Mutations in a minibinder against a VacJ family lipoprotein

The target is a VacJ family lipoprotein from Betaproteobacteria.

Target sequence: MRTHLTLIVVAALALTGCATGTNPADPYESFNRGVYKFNDVLDKAVAKPVAQGYEKVMPALGKVMVNNFFSNIDDVVTTLNDLLQLKIRQACSDGVRVIFNSTLGIAGLINVTSRLEKHHEDFGQTLGYWGAGPGPYLMLPILGPSDLRDGAGLAVDTVEGPIGFITPVATRNGLYVAEEINIRAQLLDSEKVMDEATLDRYDFIRNAYLLHRQSMVYDGNPPRQKYDDEGDDPADSPMPTQSGQPAK

Starting binder, 72 residues: SDYMRKPVTKEMRRLVRQIKKAFMNGDISRLRELFKKVDKLYKKVKKMPGYEPFAFILKLILYELEKILKAN

Predicted starting complex, target first:
């Protein structure tokens, strides 16, 4: 009896917190939920069906090659951000991945560097490394979950990434669309798990994003705060170290 | 690479269903057991290239379970 009452009270408090409480990292929640609705409609109408078609039509080898191609492009951006973070050994390793996969791997279609660990570094992580906090959570139209720092970082990475230098607009935009289809297709199976795990999909996606970005900054081991029980929000996270970077 | 996506999805959905059942039944001992199972799967999936979305979901599940278990 006491255990059931405790679980009923905990469940009610958890649902109340998710439904009524304001998360300090998400001060613009009502705006963000509106943008999320727009993104969800667009996803259900276009992005998800296109990704499902890609999964159905594309042979397994083709999907591997497309993913390797965009992984190699990501390795270029990662190498540049490694250098901006003064991670010289990681930059050398990531740079070797780029060189070999671009040449022996035929522009990245074949991964010939499986013995070298893949890293991900982006400009949002670089800004975090130099001390910039993430700022408020921000759902971007079309682009999805972000925050002030990482949204600005995404803009920099996009402009300075290899695809951004492609002159024909149709080719450049076609590659961005192909990249998004590839990413969306990889999420189809994990989405099934997310759909079963949550009552409020917006909250789940926001919390997953925030936890992921915090983990990337601290390589999965955030420093523990020495202060009292007020420190359970993202604002209590310490300054970034040379470990981890936010994904994206 | 992609050959593990279906088995990982199936195992994660199974664990989520078991967690929901244990939570609704008030079985804290079962929730602790399931926490350990999810943590083991997370540490395995965390090391798999290309499985970052699964790792993120597992990490969030662990986070929510930890909050429930600390409340009891």

All structures and binding effects described here are predicted by computation, and none has been measured at the bench.

1. The T9Y/P53L mutant is predicted to be a far weaker binder than the starting sequence, which remains our working design. Binder T9, on helix 1, sits against target D189 and V193, while P53, on helix 3, meets target L187. The mutant cannot be placed reliably on the target. Both replacements are larger, so crowding is plausible, but either could be responsible.

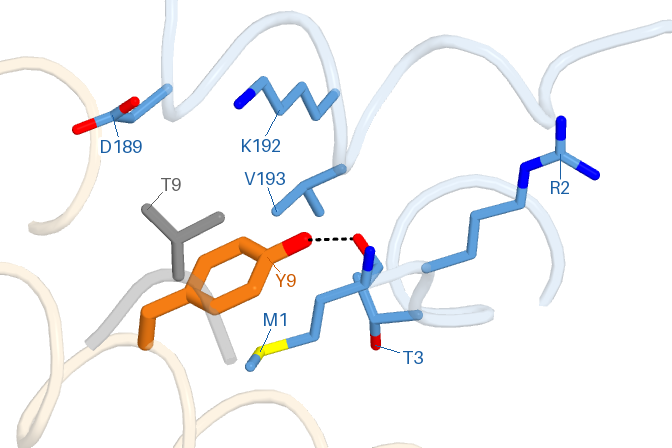
T9Y near target D189, K192 and V193, with the old side chain gray, the new one orange and target residues blue. These views use one predicted model apiece and draw its polar contacts as dashes; the text follows the consensus of the predictions, so the two can differ.

2. My guess from the modelling is that R17K/I57L greatly weakens binding. In the working design, R17 on helix 1 forms a salt bridge with target E196, and I57 on helix 3 rests on target S190 and F204. No convincing complex emerges for the mutant. Both mutations are conservative, which suggests that side-chain shape matters at one or both positions.

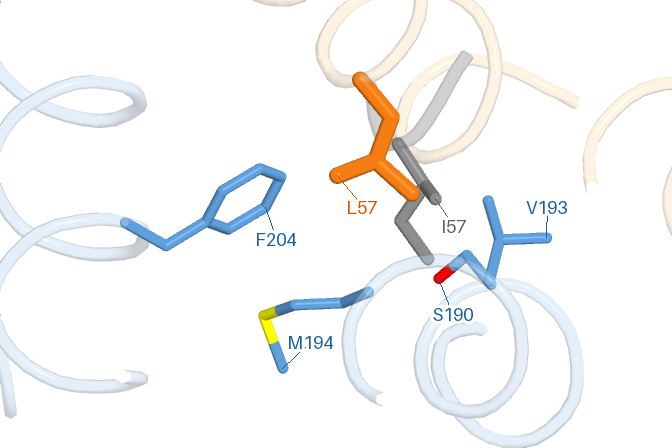
Binder I57L beside target S190, V193, M194 and F204.

3. Owing to R13E/F23K, the predicted complex weakens sharply. Both positions are on helix 1: R13 lies across target K192, V193 and E196, pairing with the last, while F23 has no persistent partner. A glutamate at 13 could repel target E196, but the mutant's binding geometry is uncertain, and I cannot separate that effect from F23K.

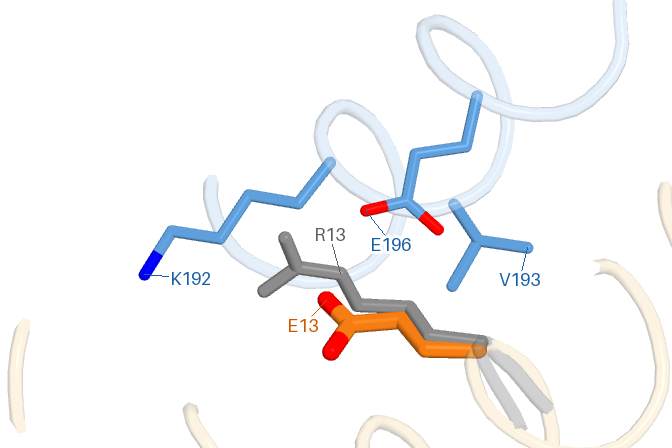
Binder R13E, overlaid on the working design's pose, with target K192, V193 and E196.

4. R17Y/F23W is expected to leave the design a much weaker binder. Tyrosine lacks the charge that pairs binder R17 with target E196, and tryptophan adds bulk where F23 makes no lasting contact. Losing the salt bridge is a reasonable suspect, although there is no trustworthy mutant complex to check it against.

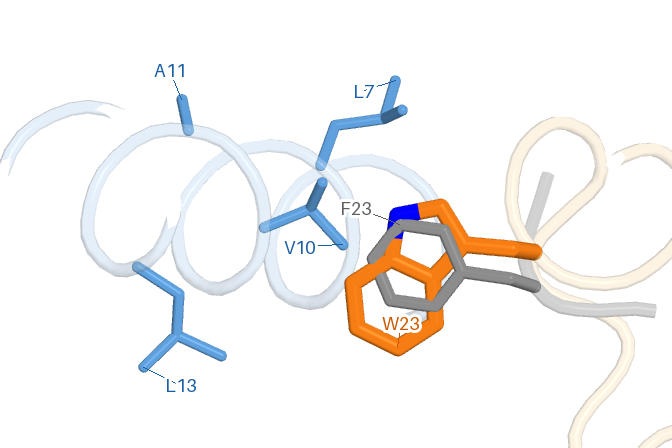
Binder F23W with target L7, V10, A11 and L13.

5. Seemingly, the R13Y/I57T mutant's predicted affinity is far lower than the working design's. Tyrosine cannot reproduce the salt bridge from binder R13 to target E196, and threonine brings a smaller, polar side chain to where I57 meets target S190 and F204. Poorer hydrophobic packing may contribute, but the mutant's placement is too uncertain to tell.

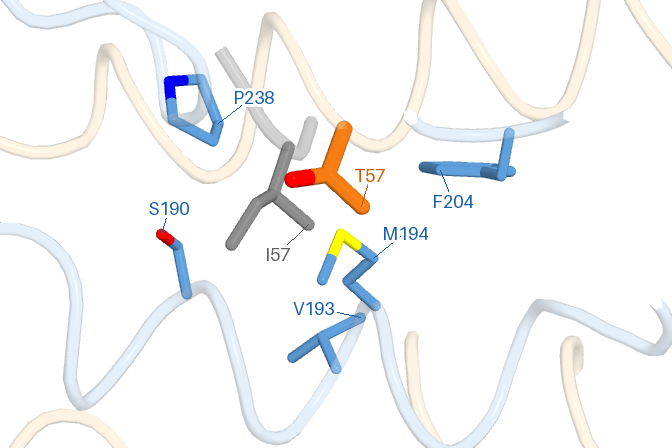
Binder I57T among target S190, V193, M194 and F204.

6. Assuming the binder acquires T9E/I57N, the complex is predicted to be much less stable. The new contacts cannot be read with any assurance, so I reason from the old ones. Glutamate at binder position 9 would face the like charge of target D189, and asparagine at 57 would offer a polar amide to target F204. Either could be costly.

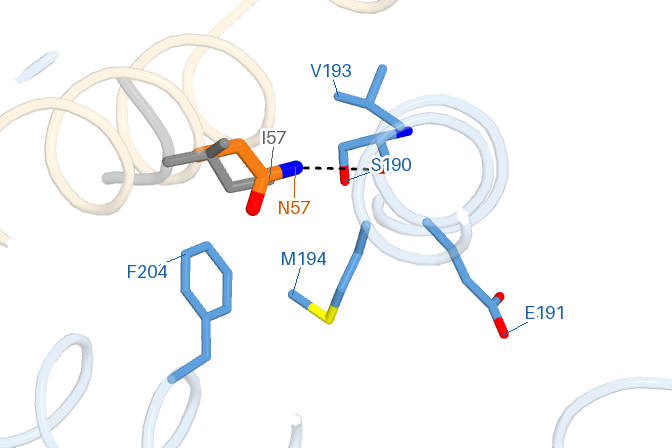
Binder I57N with target S190, E191, V193, M194 and F204.

7. The R5P/K6L mutant is modelled as a far weaker binder than the working design. Early in helix 1, R5 pairs with target E55 and leans on Q186, while binder K6 pairs with target D189, close to the like charge of K192. The mutant has no well-defined bound position. It gives up both positive charges, and proline may also disturb the helix.

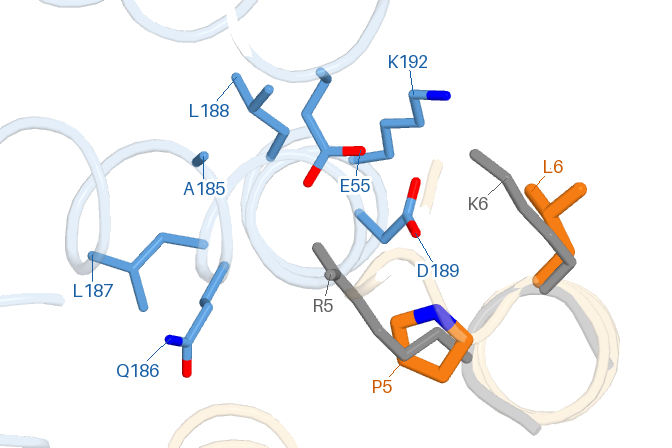
Binder R5P/K6L, overlaid on the working design's pose, near target E55, Q186, D189 and K192.

8. My reading of the prediction is that F54I severely weakens binding. Binder F54, on helix 3, lies against target D189 and S190, and this mutation alone leaves no dependable docking arrangement. Isoleucine is also hydrophobic, so I infer that the site needs the reach or flat face of the ring.

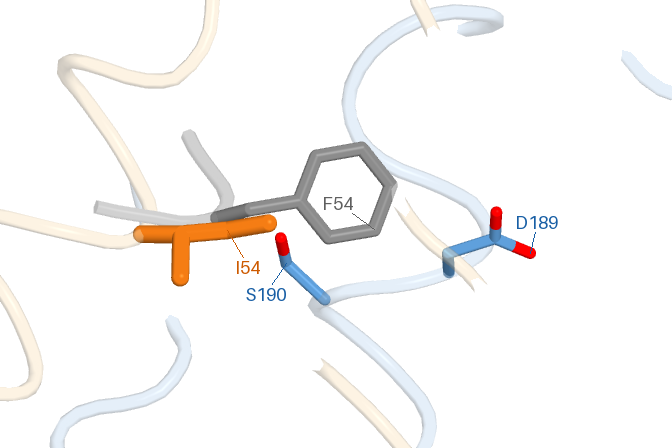
Binder F54I beside target D189 and S190.

9. With F23I/L60M, the modelled complex strengthens, and this mutant becomes the working design. On helix 3, M60 keeps the leucine's contacts with target F204, N207 and A208 and also reaches L211. Neither residue at binder position 23 engages the target consistently here. The binder shifts, and its R5 eases away from target Q186. Methionine's longer, flexible chain may fit this largely nonpolar patch better, though F23I could share the credit.

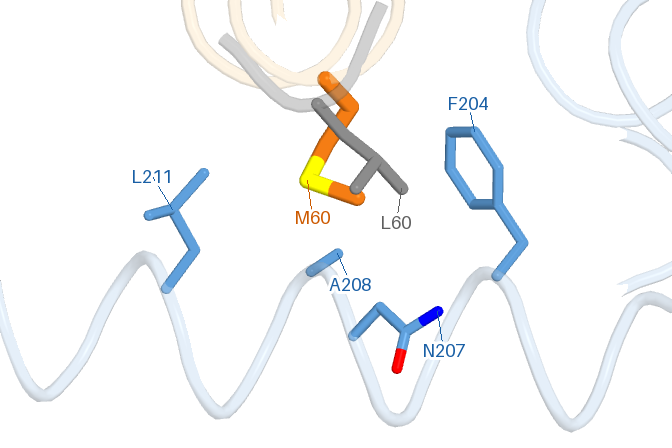
Binder L60M with target F204, N207, A208 and L211.

10. F56I leaves the design a far stronger binder in the prediction, and it is carried forward with F23I/L60M. On helix 3, the old phenylalanine and the new isoleucine both touch target A208 and H212, so the contacts alone do not explain the gain. The binder does move, and perhaps the smaller side chain lets the helix seat more comfortably.

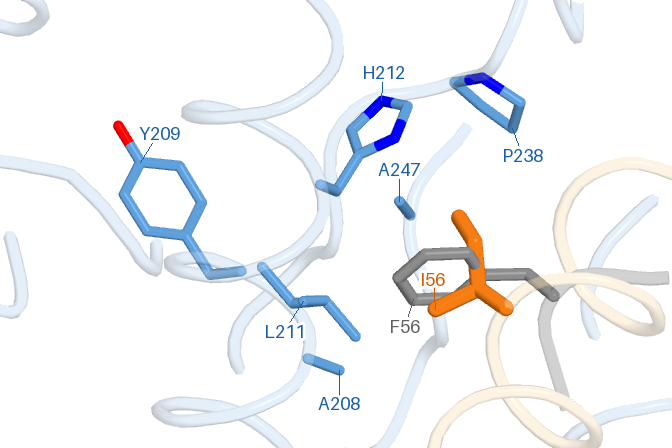
Binder F56I near target A208, Y209, L211 and H212.

11. The R17K/F54L mutant's computed affinity appears much lower than the working design's. Binder K17 still touches target E196 but loses arginine's salt bridge, and L54 keeps target S190 while letting go of D189. The binder repositions, bringing its I57 against target V193. The result fits a need for the ring at 54, although the lost charge pair may also count.

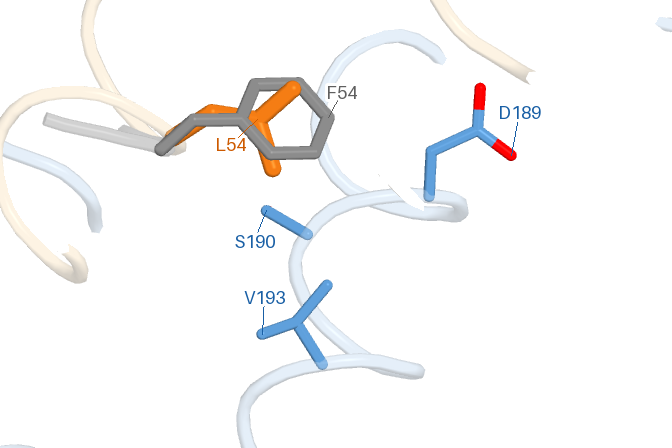
Binder F54L with target D189, S190 and V193.

12. If the binder takes on R17K/K59L, the complex is expected to be less stable. On helix 3, L59 meets target L211 as the lysine does. In the shifted complex, however, binder K17 only grazes target E196, and its salt bridge is gone. That points toward arginine's longer reach being useful, without clearing K59L.

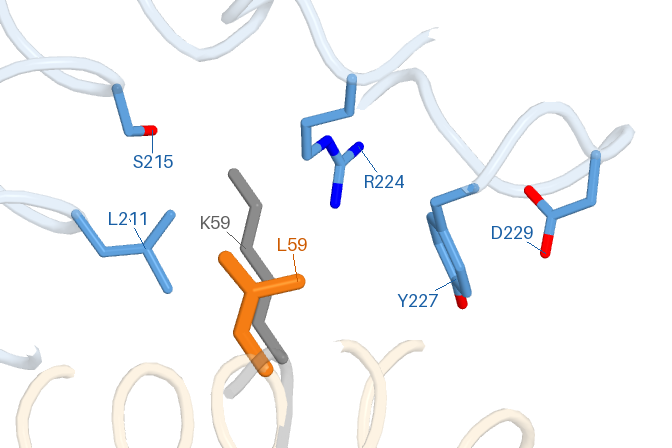
Binder K59L with target L211, S215, R224, Y227 and D229.

13. The R5H/K6R mutant is a weaker predicted binder than the working design. Binder R5 only brushes target Q186 and D189, whereas H5 settles against D189 as the pose changes. Meanwhile, binder R6 finds no regular partner, giving up the lysine's packing and salt bridge with target D189. I suspect the histidine contact does not repay that loss.

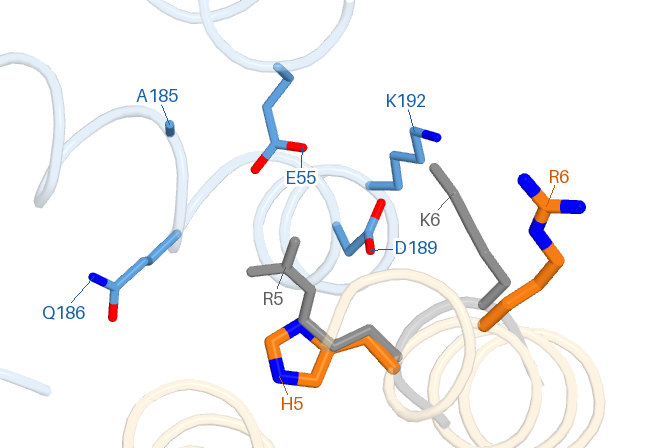
Binder R5H/K6R near target E55, Q186, D189 and K192.

14. Going by the calculation, my guess is that T9V/F54L weakens binding substantially. Binder V9 retains threonine's contact with target D189, but L54 again holds only target S190. As the binder moves, its R5 gains target D189 and its I57 gains V193, while K6 stops packing against D189. Given the earlier results at 54, removing the ring seems the likelier cause.

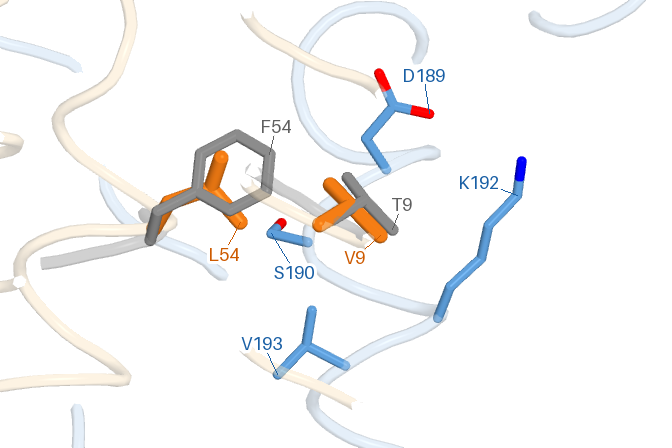
Binder T9V/F54L with target D189, S190, K192 and V193.

15. With E52Q/Y63F, the predicted complex stays about as stable as before, and the mutations are not kept. On helix 3, E52 scarcely reaches target K248, whereas Q52 lies against target H212 and hydrogen-bonds to it. Binder F63 meets target P234, where tyrosine has no settled contact, and the pose shifts. These added contacts bring no evident benefit, for reasons the structure does not reveal.

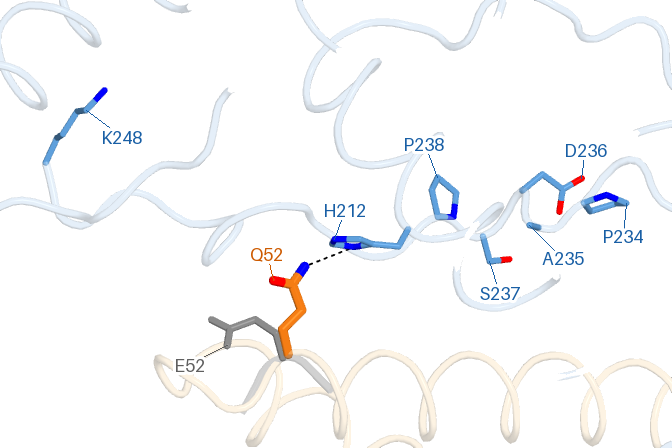
Binder E52Q near target H212, P234, P238 and K248.

16. F54A/I57V is predicted to leave the design a far weaker binder. Binder A54 makes a backbone hydrogen bond to target S190 but loses the ring's packing against D189 and S190. Binder V57 keeps target F204 and trades S190 for V193, and in the altered pose binder K6 no longer rests against target D189. Both side chains shrink, probably leaving this region underfilled.

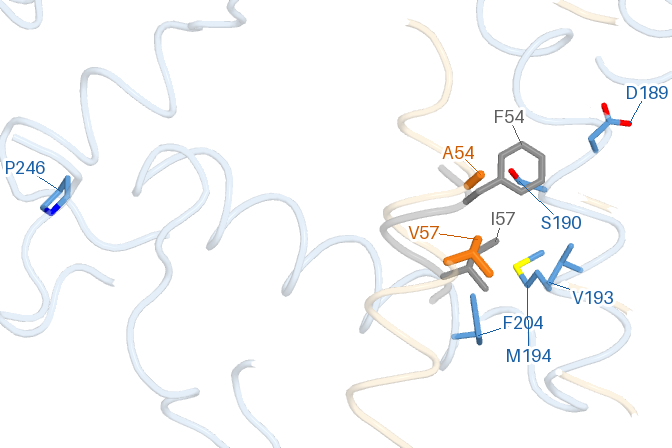
Binder F54A/I57V with target D189, S190, V193 and F204.

17. The R13I/Y63L mutant's modelled affinity comes out higher than the working design's, so both mutations are kept. Binder I13 forfeits arginine's salt bridge to target E196 but still touches V193 and E196 and adds K192. With the binder repositioned, its K20 forms a salt bridge to target E196 and its I57 reaches V193. Binder position 63 stays unengaged. Snugger nonpolar packing, with K20 taking over the charge pair, could explain the gain, but an indirect effect of Y63L remains possible.

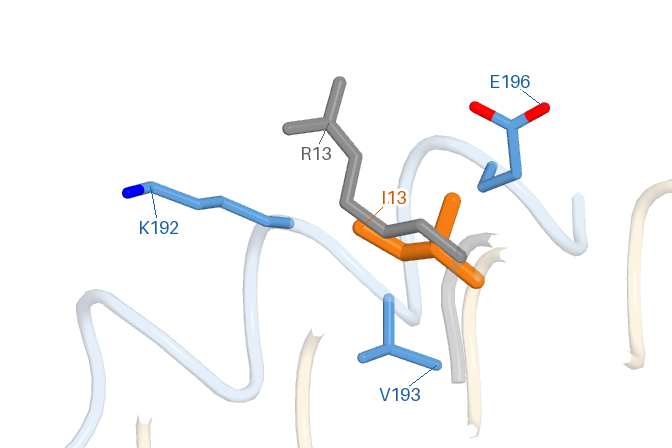
Binder R13I beside target K192, V193 and E196.

The best design overall is R13I/F23I/F56I/L60M/Y63L, which has a confidently modelled interface and is predicted to bind far better than the start.

Final sequence: SDYMRKPVTKEMIRLVRQIKKAIMNGDISRLRELFKKVDKLYKKVKKMPGYEPFAIILKMILLELEKILKAN

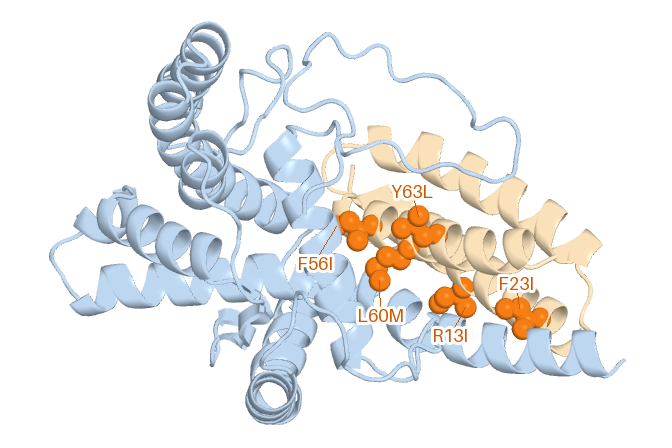
The whole final complex, with the target pale blue, the binder pale orange and side chains that differ from the start as orange spheres.

The predictions favor a binder that combines charge pairing along helix 1 with closely fitted hydrophobic side chains along helix 3. On helix 1, K6 pairs with target D189, and R17 and K20 pair with target E196. Between them, binder T9, M12, I13 and V16 cover the target surface from D189 to A197. Position 13 need not be charged, and isoleucine suits it. In the final model, binder I23 also meets target A11 and L15, and binder I68 meets A11.

On helix 3, the clearest evidence comes from single mutations, which favor phenylalanine at 54, against target D189 and S190, and isoleucine over phenylalanine at 56, against target A208 and H212. The same exchange thus has opposite predicted effects two residues apart. Paired mutations more tentatively support I57, against target S190, V193 and F204, and M60, against target F204, N207 and A208. Binder P53 and K59 add contacts with target L187 and L211, respectively.

Above all, the predictions argue against replacing the ring at binder position 54 with an aliphatic side chain. With less certainty, because these mutations never appear alone, they discourage polar residues at 57, acidic residues facing target D189 or E196, and replacing binder K6 or R17, even with another positive residue.